The target is cob(I)yrinic acid a,c-diamide adenosyltransferase from a Candidatus Woesearchaeota archaeon, or possibly one domain of it: MTHYYTKTGDKGETGVTGQRLRKTDARISAIGDVDETNAALGVALAHVEDVDVRSAILHAQNLLFTVGAELSGNAKVVMKAEHVEALEKSIEFFGAKIKPQTTFLLPNGTKSASFLHLARAVCRRAERSVVALQEQKLVNAELVRYLNRLSSLLYVLARYENRTVKEQAPVY

The starting binder is a 76-residue miniprotein: MRLTDEEVDKLKEEFKEAVENGDFKKAKEIYDLMVYLKKNGKITASQYLRFYYLVVDLYAFAEDDETEEFLESLLN

Predicted starting complex, target first:
């Protein structure tokens, strides 16, 4: 018999096991947020034609899969500084190709840029969830660094995908 | 004389196959060739970055200690 739901989650946590259950919920939430970030990148990718941007997004999706595996306790290779450095190299590559920013910019523009801005916001939420785990010494600090750098890359990619349109500043 | 995307893709596939087969001598030779080609302007920054992504991906998905150590040595 296949069960599509269980009733055990309906009760919430109780008693002596409460701290363990809250830690489990936080880890599940972080895994879900990372999975959602990866899905948001998939949506953005559907609107990207530039081969370099596509390659950067696909690489990020591969690494986010390994982030999820590490959070689940299933990774052979945990996040390393070299994985974070790959994002930094990507930021440098694309950053050299966009105009310097002199004002705050609204998170809109082309379809691909708009979805990359959305993916960045989702990534920042995932980072907060993983920071909560790191503060309890439950996860590798490189995971937080990776997600932080990824959100920076997504901003740069969004600006790059807007290179042919006029970006808009807040009226204020 | 710069390499085409097709020529670079062939080297990337040979590198991937060499790593997957545990032929680290061949993998190292290809890696060193790619570094040389980048330094001498024979491939673009874009082409090199896409190769670099492959190396980092293989490192993240390494299934045994020898492969992990080899790829780590290339990235350090």
């Amino acid at each position: 018999m296949t069960h599509y739901y269980t009733k055990t989650g309906d009760k919430g946590e109780t008693g002596v096991t409460g701290q363990r259950l809250r830690k489990t919920d936080a880890r599940i939430s972080a895994i879900g947020d990372v999975d959602e970030t990866n899905a948001a990148l998939g949506v953005a990718l559907a609107h990207v034609e530039d081969v370099d941007v596509r390659s950067a997004i696909l690489h990020a999706q591969n690494l986010l899969f390994t982030v999820g595996a590490e959070l689940s306790g299933n990774a052979k290779v945990v996040m390393k500084a070299e994985h974070v450095e790959a994002l930094e190299k990507s930021i440098e590559f694309f950053g050299a190709k966009i105009k310097p920013q002199t004002t705050f910019l609204l998170p809109n523009g082309t379809k691909s840029a708009s979805f990359l801005h959305l993916a960045r916001a989702v990534c920042r939420r995932a980072e907060r969830s993983v920071v909560a785990l790191q503060e309890q010494k439950l996860v590798n600090a490189e995971l937080v660094r990776y997600l932080n750098r990824l959100s920076s890359l997504l901003y740069v990619l969004a600006r790059y995908e807007n290179r042919t349109v006029k970006e808009q500043a807040p009226v204020y | 004389m710069r390499l085409t995307d097709e020529e670079v893709d062939k080297l990337k596939e040979e590198f991937k196959e060499a790593v997957e087969n545990g032929d680290f001598k061949k993998a190292k030779e290809i890696y060193d060739l790619m570094v040389y080609l980048k330094k001498n302007g024979k491939i673009t920054a874009s082409q090199y970055l896409r190769f670099y992504y492959l190396v980092v991906d293989l490192y993240a998905f390494a299934e045994d200690d020898e492969t992990e150590e080899f790829l780590e040595s290339l990235l350090n």

The site is mostly helical. The binder's third helix lies across target residues Asp52 to Thr66 and Glu82 to Phe93, while its fourth helix reaches target Glu82 and a loop bearing Lys76 and Val77. All structures and outcomes here come from computational prediction and may not reflect real binding.

## Design 1: Asp57 to glutamate

The swap p.Asp57Glu appears beneficial to predicted binding. In the binder's third helix, Asp57 hydrogen-bonds to target His59 and Asn62. Glu57 keeps the bond to His59 and lies against both residues, although the bond to Asn62 goes and binder Ala60 leaves target Leu63. The extra methylene may seat the carboxylate more comfortably beside the histidine. This design becomes the running best.

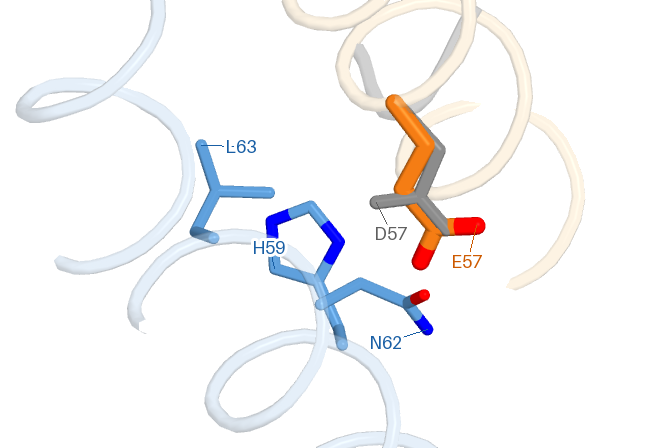
The p.Asp57Glu swap beside target His59, Asn62 and Leu63, with the old side chain in gray, the new in orange and target residues in blue. Each close-up shows one of several predicted models, with close polar atoms joined by dashes; the description keeps to bonds found in a majority of the models.

## Design 2: Glu57 to glutamine

It would seem that p.Glu57Gln leaves predicted affinity much lower. Gln57 hydrogen-bonds to target Asn62 but loses glutamate's hold on target His59, which bonds instead to the backbone of binder Tyr53. Since the amide is nearly the same shape as the acid, the negative charge is probably what matters. Glu57 stays.

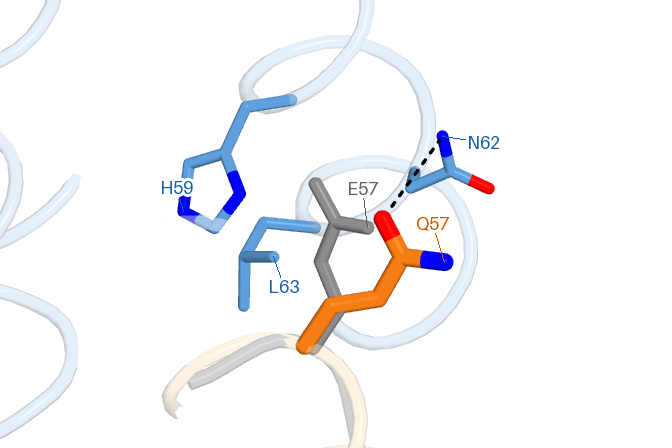
The p.Glu57Gln swap with target His59, Asn62 and Leu63.

## Design 3: Ala60 to threonine

In the model, p.Ala60Thr likely makes a far looser binder than the running best. Ala60, in the third helix, rests on target His83. Threonine hydrogen-bonds to that residue and reaches target Thr66, but binder Val56 loses touch with target His83 and Ala86, and binder Glu57 with target Asn62. The branched side chain may prop the helix away from the surface.

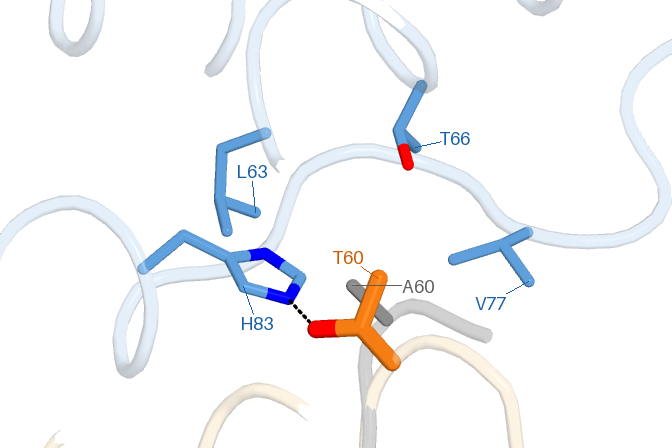
The p.Ala60Thr swap among target Leu63, Thr66, Val77 and His83.

## Design 4: Ala62 to glutamine

The swap p.Ala62Gln appears highly detrimental to computed binding. Either residue, in the binder loop after the third helix, only grazes target Lys76 and Val77. Nearby, however, binder Asp65 and Glu68 lose their salt bridges to Lys76. The harm may be indirect, with the longer side chain shifting the start of the fourth helix.

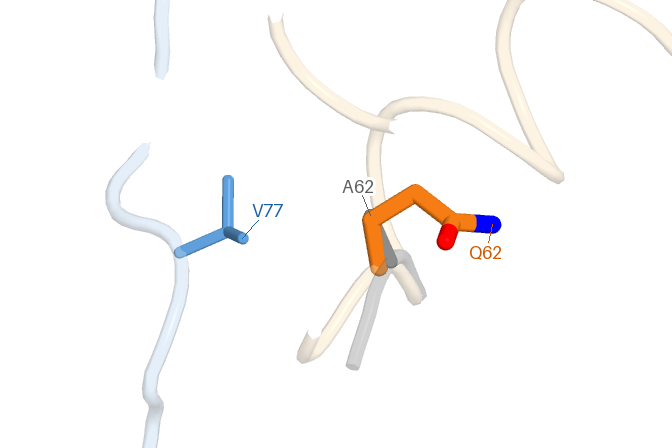
The p.Ala62Gln swap near target Val77.

## Design 5: Ala60 to glycine

It would seem that p.Ala60Gly leaves modelled affinity far lower. Without alanine's methyl group, the position only brushes target His83, Thr66 and Val77. Binder Phe61 comes off target Phe65 and Thr66, and binder Asp65 parts from target Lys76, though binder Glu68 gains a salt bridge to target Lys80. Alanine may suit this spot because it is compact and favors a helix more than glycine or threonine does.

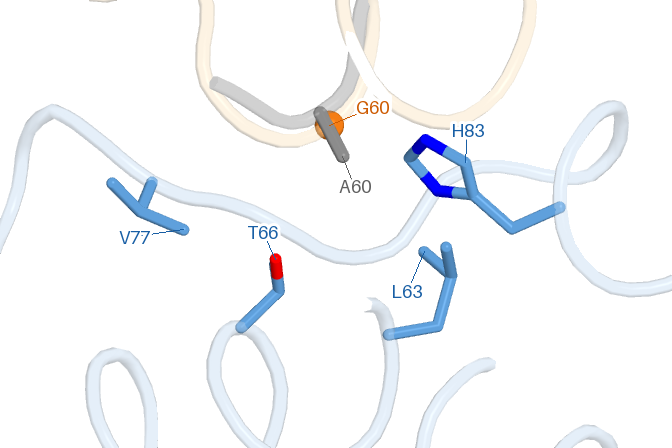
The p.Ala60Gly swap among target Leu63, Thr66, Val77 and His83.

## Design 6: Glu72 to histidine

By prediction, p.Glu72His likely makes the binder neither tighter nor looser than the running best. Glu72, in the fourth helix, lies near the like charge of target Glu82. Histidine replaces that pairing with a hydrogen bond, and binder Asn76 also settles against Glu82. Repulsion at the edge of a site may cost little because water screens it. The swap is not carried forward.

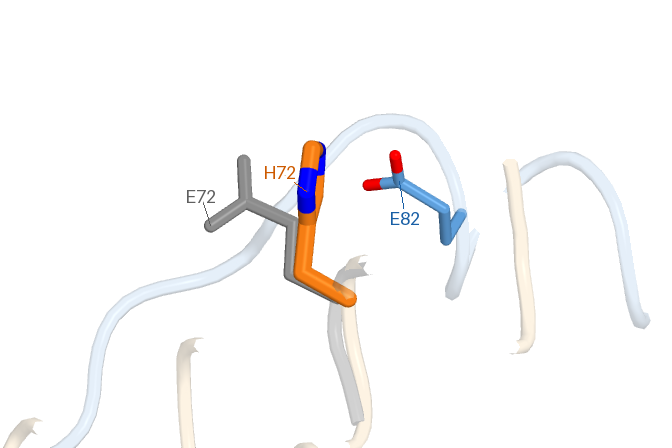
The p.Glu72His swap opposite target Glu82.

## Design 7: Tyr53 to arginine

The swap p.Tyr53Arg appears very damaging to predicted binding. From the third helix, Tyr53 covers target Ser55, Ala56 and His59 and hydrogen-bonds to Ser90. Arginine keeps much of this and bonds to Ser55 as well, while binder Glu72 moves away from target Glu82. Those contacts do not explain the loss, but a flexible, charged chain plausibly fills this space less well than an aromatic ring.

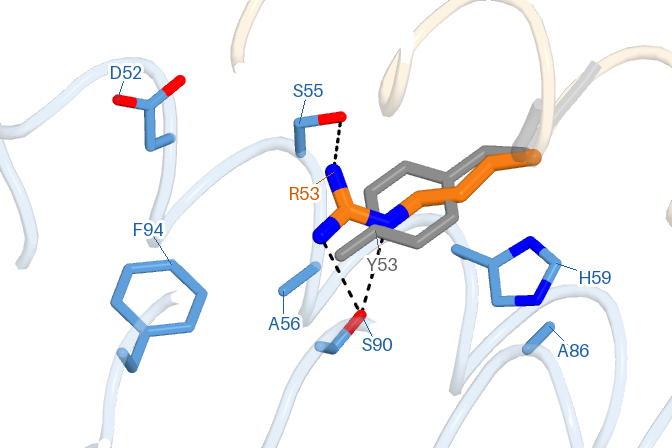
The p.Tyr53Arg swap with target residues including Ser55, Ala56, His59 and Ser90.

## Design 8: Val56 to tryptophan

It would seem that p.Val56Trp leaves expected affinity greatly reduced. Val56 sits at the center of the binder's contact face, nestled among target His59, His83 and Ala86. With tryptophan, the model finds no reliable arrangement of the complex, so new contacts cannot be read. The indole is probably too large for a recess that fits valine.

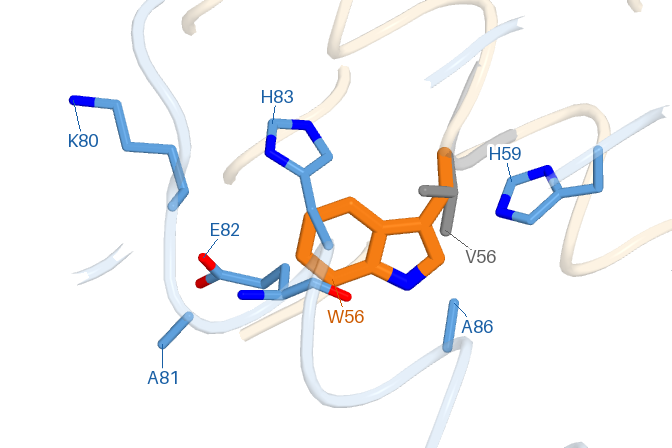
The p.Val56Trp variant laid onto the earlier design's pose, near target His59, His83 and Ala86.

## Design 9: Leu49 to valine

The model suggests that p.Leu49Val makes a much looser binder than the running best. Leu49, early in the third helix, presses against the ring of target Phe93, whereas the placement of the valine variant is uncertain. Valine is also hydrophobic, but it is shorter and branches next to the backbone, so it may fall short of the ring or weaken the helix.

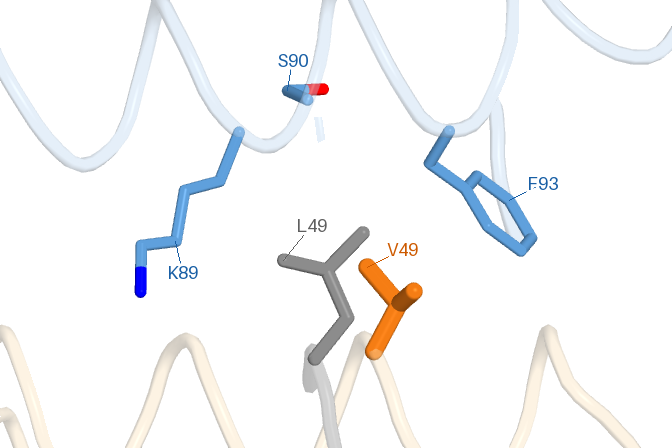
The p.Leu49Val swap beside target Lys89, Ser90 and Phe93.

## Design 10: Phe61 to glutamine

The swap p.Phe61Gln appears strongly detrimental to modelled binding. At the end of the third helix, Phe61 lies across target Asn62, Phe65 and Thr66, where glutamine finds no lasting partner. Binder Asp65 and Glu68 also release target Lys76, and Glu68 leaves target Val77 and pairs with Lys80. The ring seems to anchor this end of the binder through nonpolar contact that an amide cannot supply.

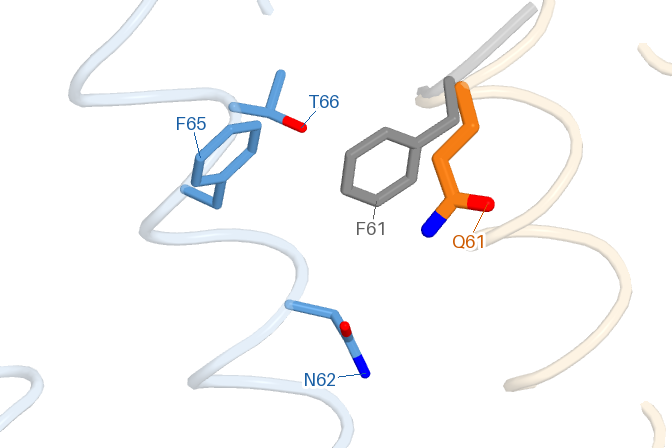
The p.Phe61Gln swap facing target Asn62, Phe65 and Thr66.

## Design 11: Ala45 to glutamate

It would seem that p.Ala45Glu leaves predicted affinity about where it was. Ala45 touches target Phe93 from the start of the third helix, and glutamate does the same. Its first carbons can presumably stand in for the methyl group while its charge points into water. The running best retains alanine.

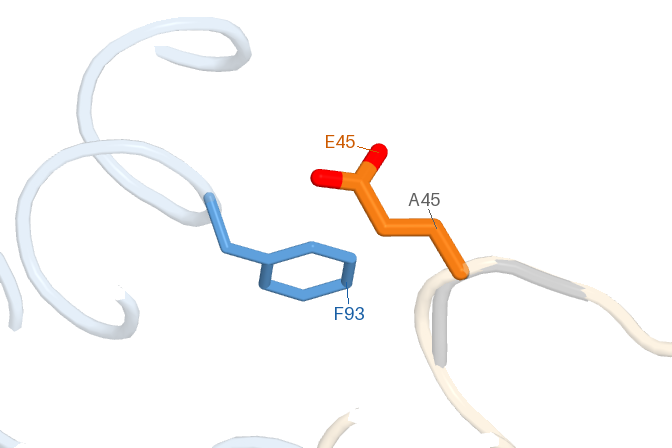
The p.Ala45Glu swap next to target Phe93.

## Design 12: Glu57 to arginine

As computed, p.Glu57Arg likely yields a far looser binder than the running best. Arg57 still rests on target Asn62, but glutamate's hydrogen bond and packing with target His59 disappear. Like glutamine, arginine lacks the carboxylate, which supports the inference that this histidine prefers an acidic partner.

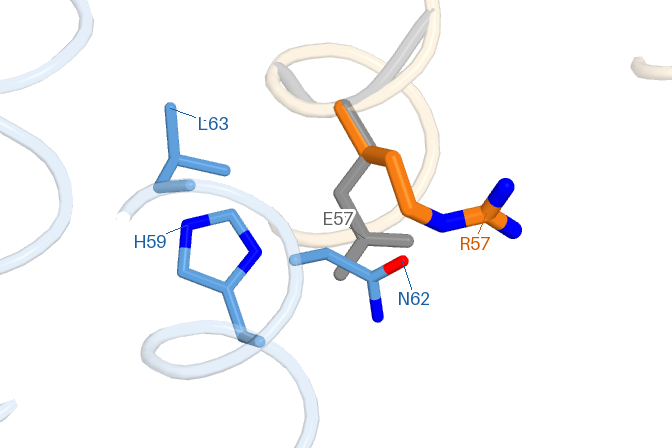
The p.Glu57Arg swap with target His59, Asn62 and Leu63.

## Design 13: Glu57 to proline

The swap p.Glu57Pro appears severely detrimental to predicted binding. Where glutamate engages target His59 and Asn62, the proline variant gives no trustworthy model of the complex. Proline removes the acid and also lacks the backbone NH that a helix relies on, so it may distort the binder's main contact surface.

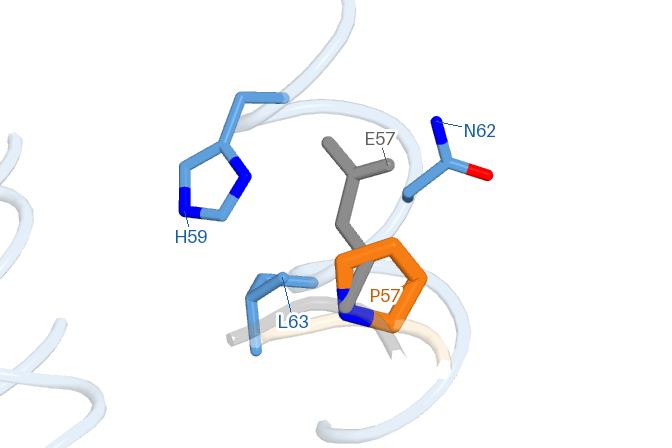
The p.Glu57Pro variant laid onto the earlier design's pose, near target His59, Asn62 and Leu63.

## Design 14: Tyr52 to phenylalanine

It would seem that p.Tyr52Phe leaves computed affinity lower. Either ring, projecting from the third helix, lies against target Ala86 and Lys89, so the contacts offer no explanation. The missing hydroxyl may be useful for facing water in this charged neighborhood. Tyr52 stays.

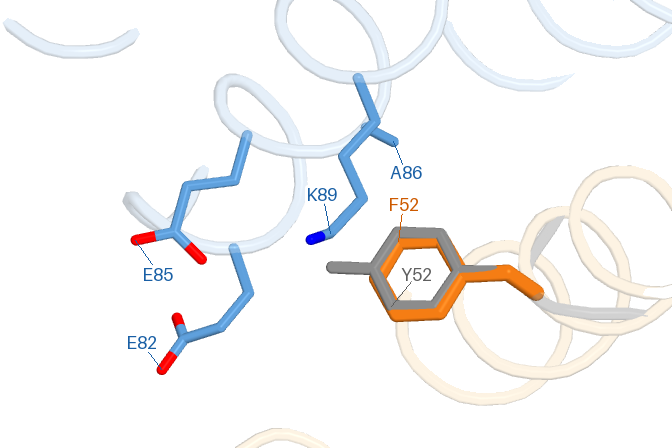
The p.Tyr52Phe swap beside target Glu82, Glu85, Ala86 and Lys89.

## Design 15: Tyr59 to histidine

By prediction, p.Tyr59His likely makes a tighter binder than the running best. Late in the third helix, binder Tyr59 leans on target Lys80, Glu82 and His83. Histidine stays against Lys80 and His83, leaves Glu82 and adds a hydrogen bond to His83, which binder Ala60 no longer touches. The smaller ring seems to put a polar nitrogen where the target can use it. This design, which also carries Glu57, becomes the running best.

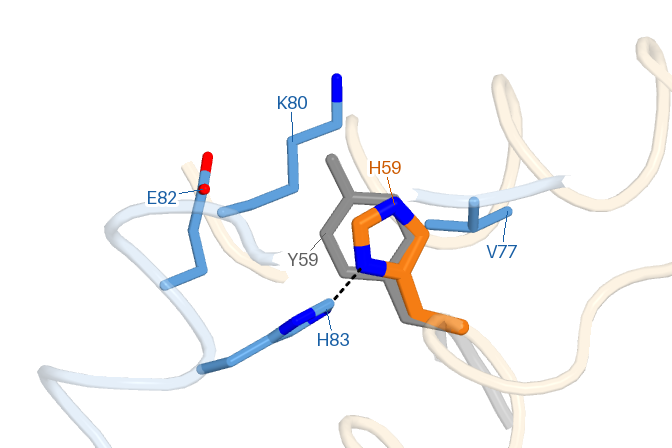
The p.Tyr59His swap among target Val77, Lys80, Glu82 and His83.

## Design 16: His59 to methionine

The swap p.His59Met appears detrimental to predicted binding. Like the earlier tyrosine, methionine lies against target Lys80, Glu82 and His83 without histidine's hydrogen bond. Binder Ala60 returns to target His83, binder Glu68 trades target Lys76 for Lys80, and binder Glu72 also pairs with Lys80. These gains do not compensate, which suggests that the bond to His83 is worth more. The binder keeps its histidine.

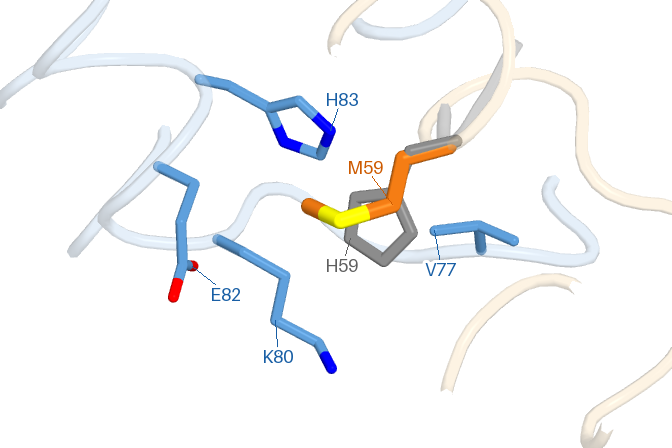
The p.His59Met swap among target Val77, Lys80, Glu82 and His83.

## The final design

Design 15 is the best overall, combining p.Asp57Glu with p.Tyr59His. Its interface is modelled with confidence, and it is predicted to bind far better than the starting design.

Its sequence is: MRLTDEEVDKLKEEFKEAVENGDFKKAKEIYDLMVYLKKNGKITASQYLRFYYLVVELHAFAEDDETEEFLESLLN

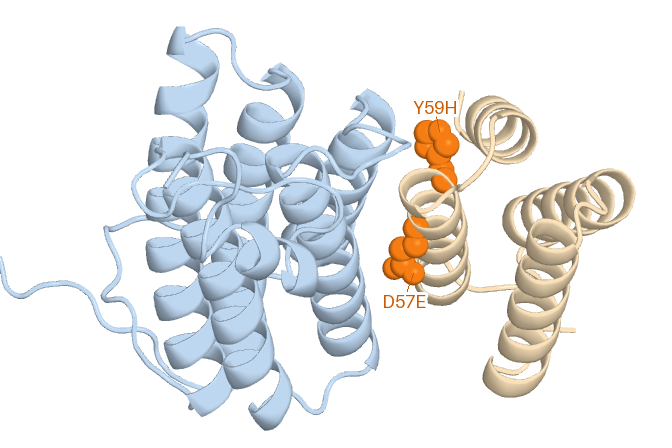
The whole final complex, with the target in pale blue, the binder in pale orange and the side chains that differ from the start as orange spheres.

## What the target wants

The predictions favor a binder whose third helix combines closely fitted nonpolar groups with well-placed polar ones. Binder Leu49 meets target Phe93, Val56 fits among target His59, His83 and Ala86, and Phe61 covers target Phe65 and Thr66. Tyrosine is preferred at binder position 52, against target Ala86 and Lys89, and at 53, where it bonds to target Ser90. Each of the target's interface histidines has a favored partner: binder Glu57 for target His59, and binder His59 for target His83.

Alanine is the best residue tried at binder positions 60 and 62. The salt bridges from binder Asp65 and Glu68 to target Lys76 and from binder Arg50 to target Asp52 persist in the final design, though none is tested directly. Binder positions 45 and 72 look more forgiving, accepting glutamate and histidine respectively.

The predictions argue against shortening binder Leu49, adding great bulk at 56, giving up the rings at 53 and 61, removing the acid at 57, or placing glycine or proline within the contact helix. A new hydrogen bond or salt bridge is not enough on its own, especially when neighboring residues lose their fit.